Q: The target is the archaeal hydrogenase maturation factor HypA: MIHELQIASNLMQAVLEAAAGYDGVKKVEEVHLSIGRLTFVGEEQLRFCWQAVTEERELLKGSKLVISEEEVKVKCTSCGYQGDLEVKEDPLYHYMLPAFACPGCGSKVEIESGMGIMVRNVKLMVEDPEDDGDG

The starting minibinder is: GKPYLNVSLFNLDLLGSKPKTKNLKMSVELEAEEETEKTREAKRRLQELNEEMKGSSPEEVRIRVRELLREFLA

The predicted pose of the binder on its target:
């Protein structure tokens, strides 16, 4: 809950900055983000926090989070392995970096994806030039 | 129909106590369900702007996009 609240607050700040200053933007309709599997962020908790932090802001009120999950991809520069890395749900697994060893050669792999929360895009509804709007 | 801006944000990581917006890269596209001459022109100009503004700060991109959007909405 507290972790997701901080993420939602950071997201709100970023979305406000992306939308700020554009005359004619009526509302933020959708916010698209990618959540890495290694973050273990609770999607339902994040949506709840998003509603809470945006409720008092007319620009953001009612906007929807469109969330995709980013799989863990790794690359081994020693043997050229490139592919998925299976994530085990064992608490010790999270504390032991050796679980990121190349399945082909045992060398340390470079994590290409799965560890971040990234904003992909923001869909902003604008006034139709043929529409007088709310006047 | 209703047009919308699709603002793509790059290099924005939400983990941590403060988002890192200094190196944020943006591109902005205009989309509409109904294509009019006005939306087609605005879409073309935004594509040109995105190419011109590669490497520019988010503030510079926002200013240019705002000017273009005001013309589109006029």
């Amino acid at each position: 809950m507290i972790h997701e609240l901080q993420i939602a607050s950071n997201l709100m700040q970023a979305v406000l900055e992306a939308a700020a200053g554009y005359d004619g933007v009526k509302k933020v309709e959708e916010v698209h983000l990618s959540i890495g599997r290694l973050t273990f962020v609770g999607e339902e908790q994040l949506r709840f926090c998003w509603q809470a932090v945006t409720e008092e802001r007319e620009l953001l009120k009612g906007s929807k989070l469109v969330i995709s999950e980013e799989e863990v991809k790794v690359k081994c520069t020693s043997c050229g392995y490139q592919g998925d890395l299976e994530v085990k749900e064992d608490p010790l697994y999270h504390y032991m970096l050796p679980a990121f060893a190349c399945p082909g050669c045992g060398s340390k792999v470079e994590i290409e994806s799965g560890m971040g929360i990234m904003v992909r895009n923001v869909k902003l509804m604008v006034e139709d030039p043929e529409d007088d709007g709310d006047g | 129909g209703k047009p919308y801006l699709n603002v793509s944000l790059f290099n924005l990581d939400l983990l941590g106590s403060k988002p890192k917006t200094k190196n944020l890269k943006m591109s902005v596209e205009l989309e509409a369900e109904e294509e009019t001459e006005k939306t087609r022109e605005a879409k073309r100009r935004l594509q040109e702007l995105n190419e011109e503004m590669k490497g520019s700060s988010p503030e510079e991109v926002r200013i240019r996009v705002r000017e273009l959007l005001r013309e589109f909405l006029a």

A: All structures and binding effects here are predicted rather than measured.

Q: The first trial mutates binder Val7 to Ile and Leu15 to Met. Val7 pairs backbones with target Val122 and touches Leu124; Leu15 touches target Ile117. Should we expect improvement?

A: No, expect a decline. No reliable pose emerges, so the cause is unclear.

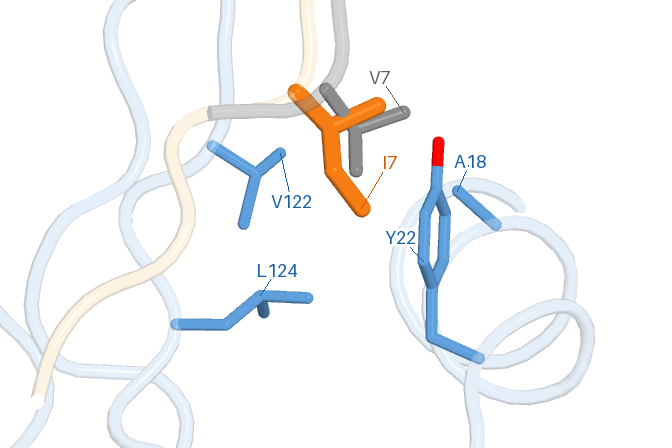
Val7 to Ile near target Tyr22, Val122 and Leu124, with the old side chain gray, the new orange and target residues blue. Throughout, dashed lines are the polar contacts of just the one model drawn; the text follows the consensus of the predictions, so the two can differ.

Q: In the binder's second helix, Leu69 touches target Tyr22 and Phe72 touches Pro129. How do Leu69 to Ile and Phe72 to Met alter the interaction?

A: It is predicted to diminish. The pose is uncertain, and the starting design stays.

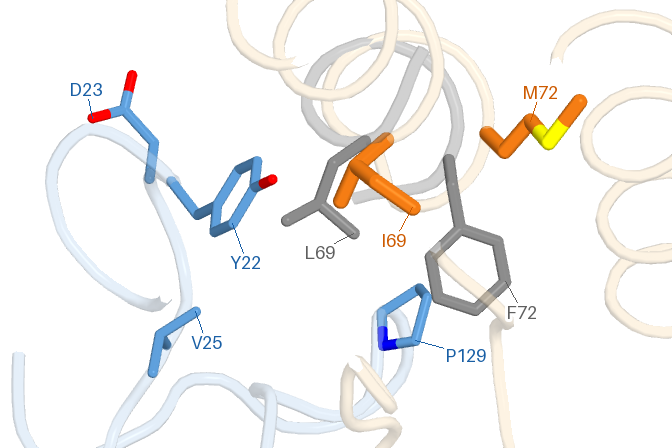
Leu69 to Ile and Phe72 to Met, overlaid on the earlier pose, near target Tyr22 and Pro129.

Q: In the binder's first strand, Pro3 pairs with target Val126 and touches Asp128; Leu12 touches Val119. Are Pro3 to Ala and Leu12 to Phe a gain, loss or neutral?

A: A predicted gain, and the new running best. Ala3 keeps the pairing, while Phe12 reaches target Ala14 and pairs backbones with Val119. The ring may fill the space between the target's helix and strand.

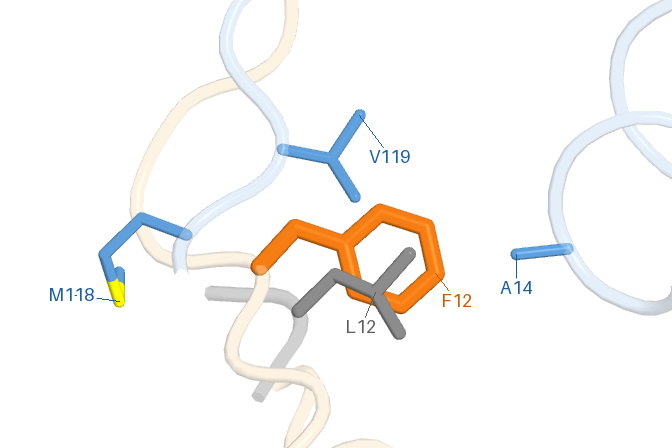
Leu12 to Phe beside target Ala14, Met118 and Val119.

Q: Next come Ala3 to Thr, Leu5 to Tyr, Leu9 to Arg and Asn11 to Val. The originals lie along target Val126, Leu124, Val119 and Met118, respectively. Is this worse than the running best?

A: Yes, predicted to be far worse, with no dependable pose. Arginine may suit the nonpolar Val119 site poorly.

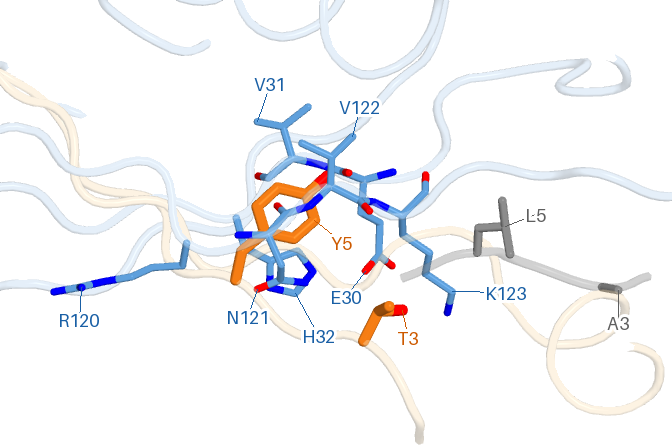
Leu5 to Tyr and Ala3 to Thr, overlaid on the earlier pose, near target Arg120 to Lys123.

Q: Binder Lys2 rests on target Met125, and Leu9 on Val119. Would Lys2 to Phe and Leu9 to Trp compromise the hold?

A: Yes, severely, by prediction. The pose is unresolved, though tryptophan could be too bulky here.

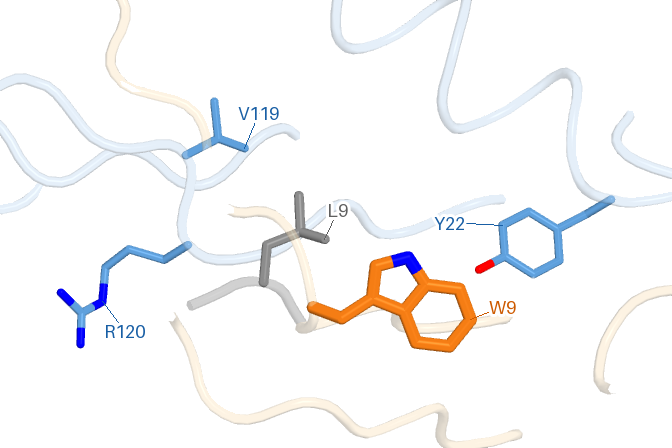
Leu9 to Trp near target Tyr22, Val119 and Arg120.

Q: Binder Ala3 pairs with target Val126, which Phe72 grazes; Arg66 hydrogen-bonds to Gly21, and Leu73 touches Gly24. Is binding preserved with Ala3 to Asn, Arg66 to Gln, Phe72 to Lys and Leu73 to Gln?

A: No, predicted binding falls sharply, and placement is uncertain. Polar replacements might unsettle the helix's packing.

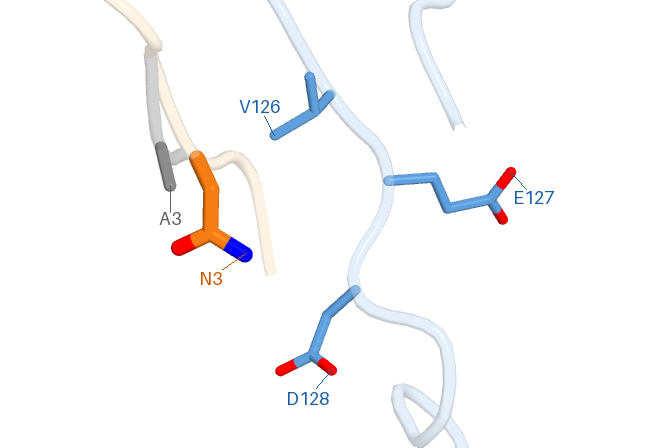
Ala3 to Asn beside target Val126, Glu127 and Asp128.

Q: Binder Ala3, Val7 and Leu14 pair with target Val126, Val122 and Ile117; Glu31 forms a salt bridge with Lys123. Should Ala3 to Arg, Val7 to Phe, Leu14 to Ile and Glu31 to Ile help?

A: No, expect a steep decline. There is no trustworthy pose, although isoleucine cannot keep that salt bridge.

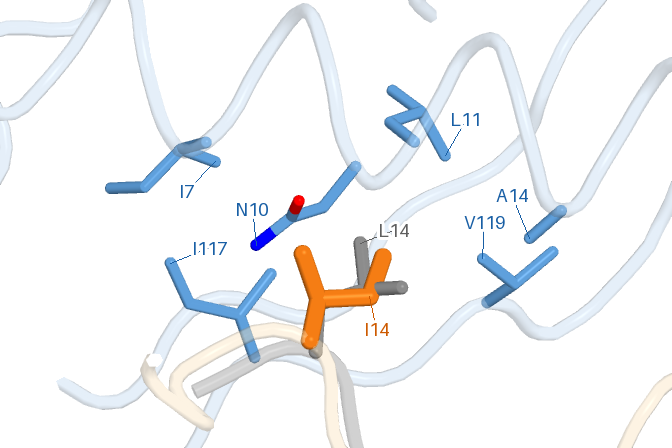
Leu14 to Ile near target Leu11, Ile117 and Val119.

Q: Binder Val28 grazes target Tyr22, Arg70 forms a salt bridge with Asp23, and Leu73 touches Gly24. What do Val28 to Ala, Arg70 to Val and Leu73 to Tyr do?

A: The predicted interaction is greatly diminished, with no clear pose. Removing the charge opposite Asp23 may contribute.

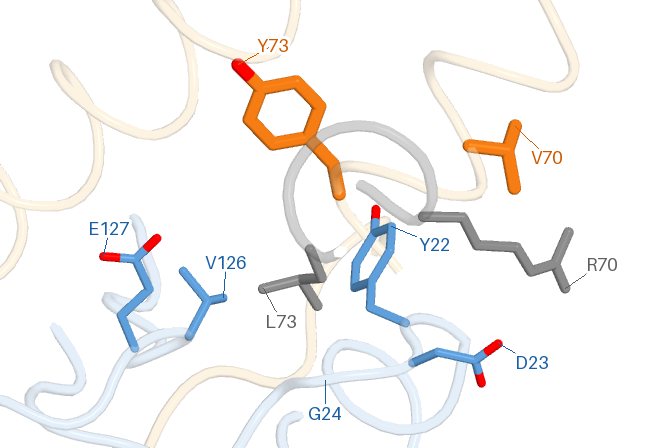
Leu73 to Tyr and Arg70 to Val, overlaid on the earlier pose, near target Asp23 and Gly24.

Q: Binder Ala3 and Val7 hold target Val126 and Val122 through the backbone, while Ser8 brushes Arg120 and Asn121. How would you label Ala3 to Phe, Val7 to Leu and Ser8 to His?

A: A predicted gain, carried forward. Phe3 packs against target Val126, Leu7 reaches Ala18, Tyr22 and Leu124, and His8 meets Asn121. Added nonpolar contact over the existing pairing probably helps, though no mutation is isolated.

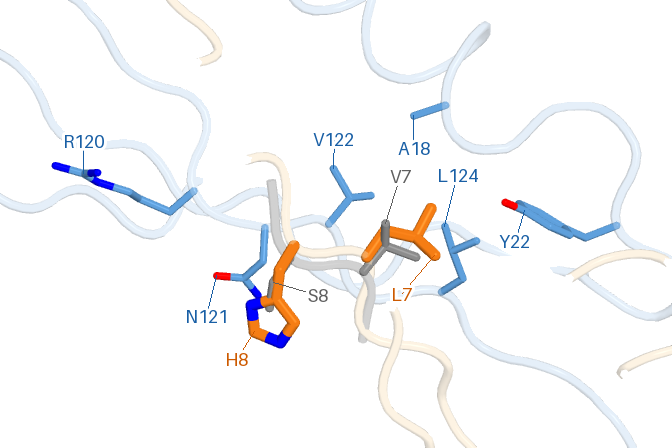
Val7 to Leu and Ser8 to His near target Ala18, Tyr22, Asn121 and Leu124.

Q: Binder Leu5 touches target Val126, and Phe12 touches Ala14 and Val119. Is the variant with Leu5 to Lys and Phe12 to Leu worse?

A: Yes, far worse in prediction, and its pose is doubtful. It puts charge at a nonpolar site and removes the ring; either could matter.

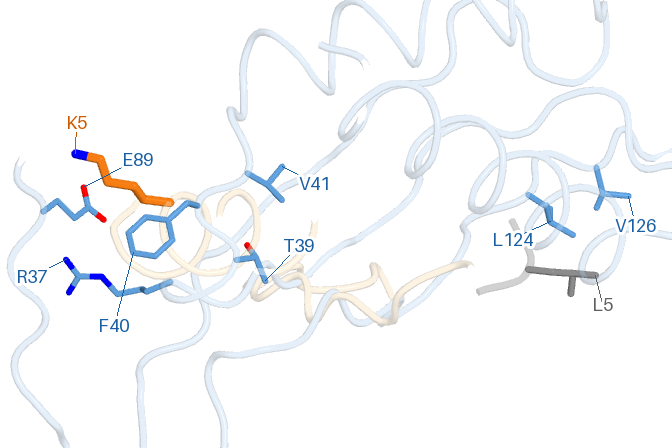
Leu5 to Lys, overlaid on the earlier pose, with target Phe40, Leu124 and Val126.

Q: Binder Lys2 touches target Met125, Ser17 has no steady partner, Lys38 forms a salt bridge with Glu130, and Leu73 touches Asp23, Val126 and Asp128. Would Lys2 to Arg, Ser17 to Pro, Lys38 to Arg and Leu73 to Phe compromise the hold?

A: Unlikely; the predicted hold tightens, making this the running best. Arg2 stays on target Met125, Pro17 stays clear, and Phe73 makes only glancing contact. Arg38 bridges to both Asp128 and Glu130, so its broad charged group may suit this acidic patch.

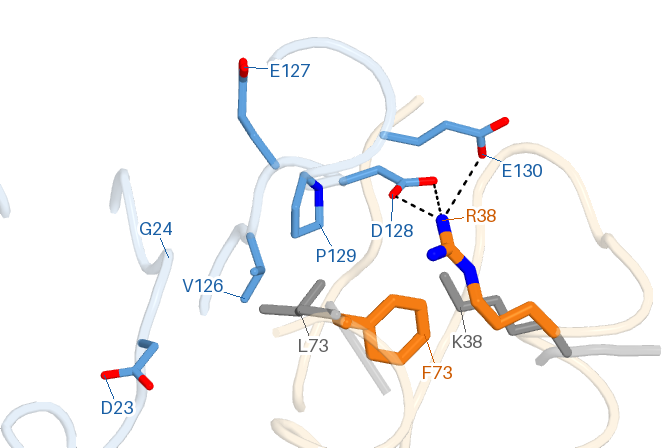
Leu73 to Phe and Lys38 to Arg near target Asp128, Pro129 and Glu130.

Q: Binder Phe10 has no steady contact, and Asn11 skims target Met118. Is binding preserved with Phe10 to Glu and Asn11 to Gly?

A: Preserved and improved, by prediction, so both are kept. Their contacts are unchanged and don't explain the gain.

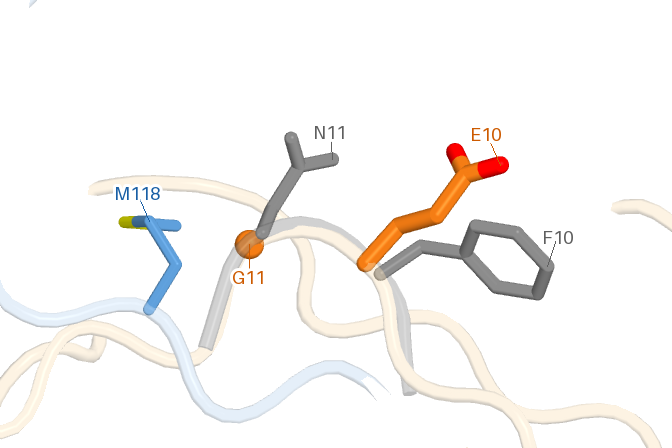
Asn11 to Gly and Phe10 to Glu, with target Met118.

Q: Binder Leu9 touches target Val119, Asp13 hydrogen-bonds to the Ile117 backbone, and Phe73 skims Asp128 and Pro129. Should we expect improvement from Leu9 to Ala, Asp13 to Ser and Phe73 to Met?

A: No, expect a large decline. Ala9 loses the Val119 packing and Ser13 the hydrogen bond, which probably outweighs Met73 settling against target Val126 and Pro129.

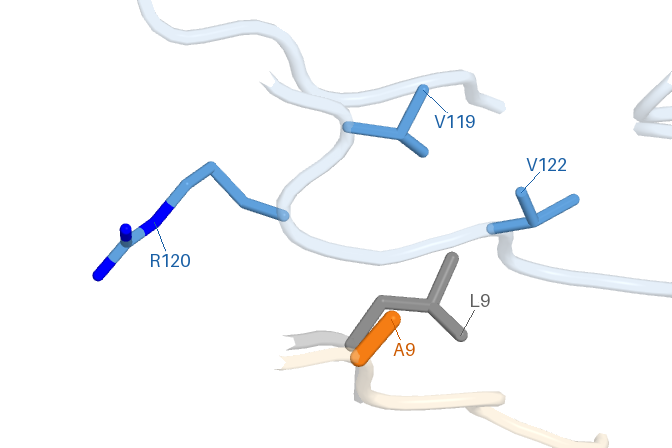
Leu9 to Ala beside target Val119, Arg120 and Val122.

Q: Binder Arg2 touches target Met125. In the loop, Leu14 touches Asn10, Leu11 and Ile117, and Leu15 touches Ile7, Thr39, Gly116 and Ile117. How do Arg2 to Ile, Leu14 to Phe and Leu15 to Lys alter the interaction?

A: It weakens in the prediction. Ile2 keeps target Met125 and Phe14 reaches further, to Ile7 and Leu33. Lys15 bonds to the Met115 backbone but leaves Ile7, and the binder's His8 and Asp13 lose hydrogen bonds. The ring may crowd the site, or lysine may suit it poorly.

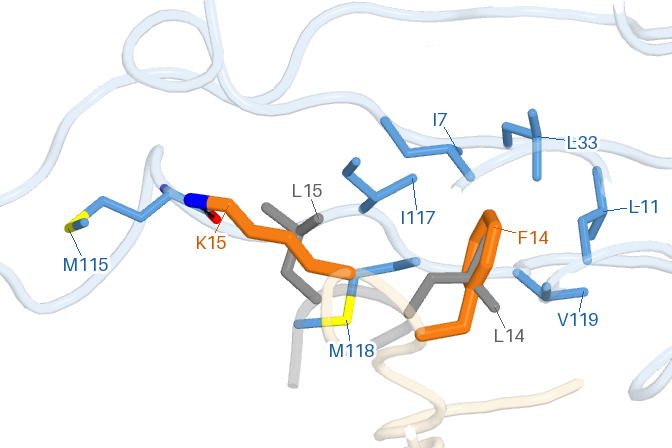
Leu14 to Phe and Leu15 to Lys near target Ile7, Leu33, Met115 and Ile117.

Q: Binder Asn6 grazes target Asn121 to Lys123, and Lys43 has no steady partner. Are Asn6 to Thr and Lys43 to Ala a gain, loss or neutral?

A: Predicted neutral, so neither is kept. Thr6 packs against target Asn121, perhaps offsetting the lost His8 hydrogen bond and Glu31 salt bridge.

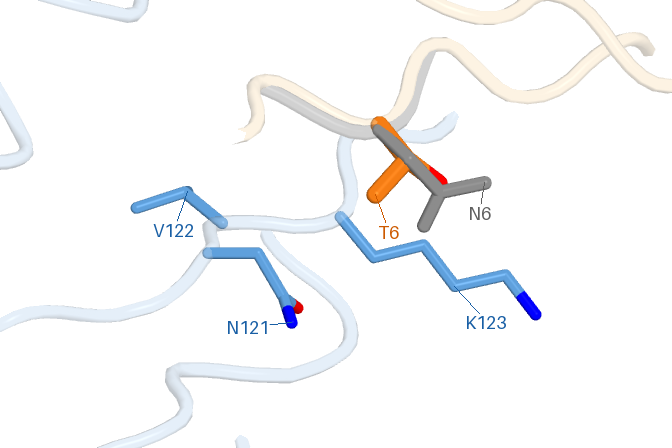
Asn6 to Thr beside target Asn121, Val122 and Lys123.

Q: Binder Phe3 covers target Val126 and Asp128, while Leu69 brushes Tyr22. Is the variant with Phe3 to Asn and Leu69 to Ile worse than the running best?

A: Yes, predicted worse. Asn3 keeps only the backbone pairing, Ile69 grazes target Asp23, and binder Gly1 loses its bonds to Asp128 and Asp131. The ring may help secure this end of the strand.

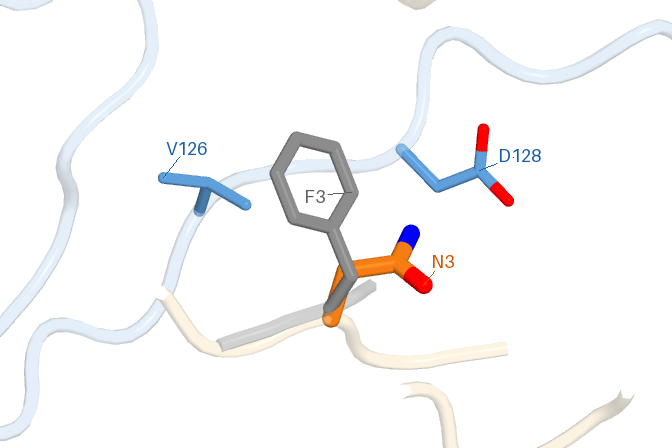
Phe3 to Asn beside target Val126 and Asp128.

Q: Binder Arg2 touches target Met125, Phe3 touches Val126 and Asp128, Leu5 touches Tyr22 and Val126, and Arg70 forms a salt bridge with Asp23. Would Arg2 to Tyr, Phe3 to Leu, Leu5 to Ile and Arg70 to Asp compromise the hold?

A: Yes, the predicted loss is large. Tyr2 and Leu3 keep those contacts, but Ile5 loses target Tyr22 and Gly1's bonds disappear again. Asp70 sits near Asp23, likely turning attraction into repulsion.

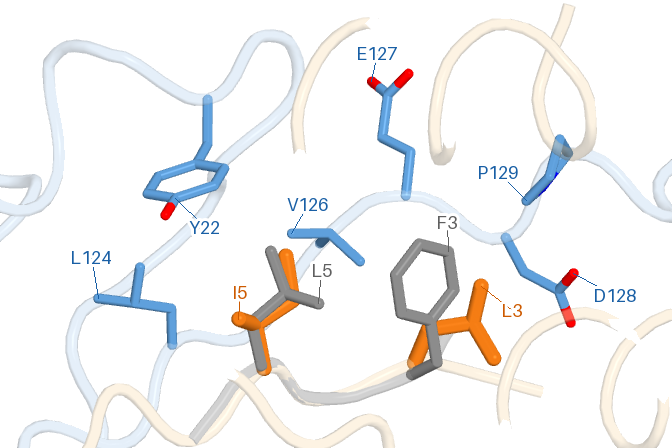
Phe3 to Leu and Leu5 to Ile near target Tyr22, Val126 and Asp128.

Q: Which design is best overall?

A: The one completed by Phe10 to Glu and Asn11 to Gly. It has a confident pose and is predicted to bind far better than the start: GRFYLNLHLEGFDLLGPKPKTKNLKMSVELEAEEETERTREAKRRLQELNEEMKGSSPEEVRIRVRELLREFFA

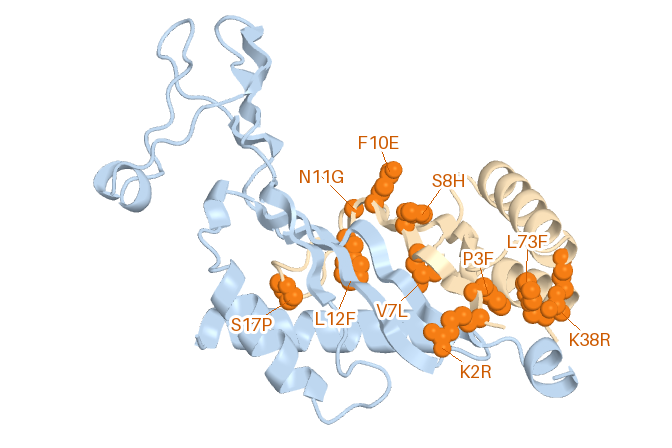
The final complex, with the target pale blue, the binder pale orange and side chains changed from the start as orange spheres.

Q: What does this target want from a binder?

A: The predictions favor a strand and loop pairing backbones along target Ile117 to Asp128, with well-fitted nonpolar side chains: binder Phe3 on Val126, Leu5 and Leu7 against Tyr22, Leu9 and Phe12 on Val119, and Leu14 and Leu15 around Ile117.

They also favor hydrogen bonds from binder His8 and Asp13, and complementary charges: Glu31 opposite target Lys123, Arg38 opposite Asp128 and Glu130, and Arg70 opposite Asp23.

They disfavor charge at binder positions 5, 9 and 15, a much smaller or larger residue at 9, and an acid at 70. Every mutation came with others, so these preferences remain inferences.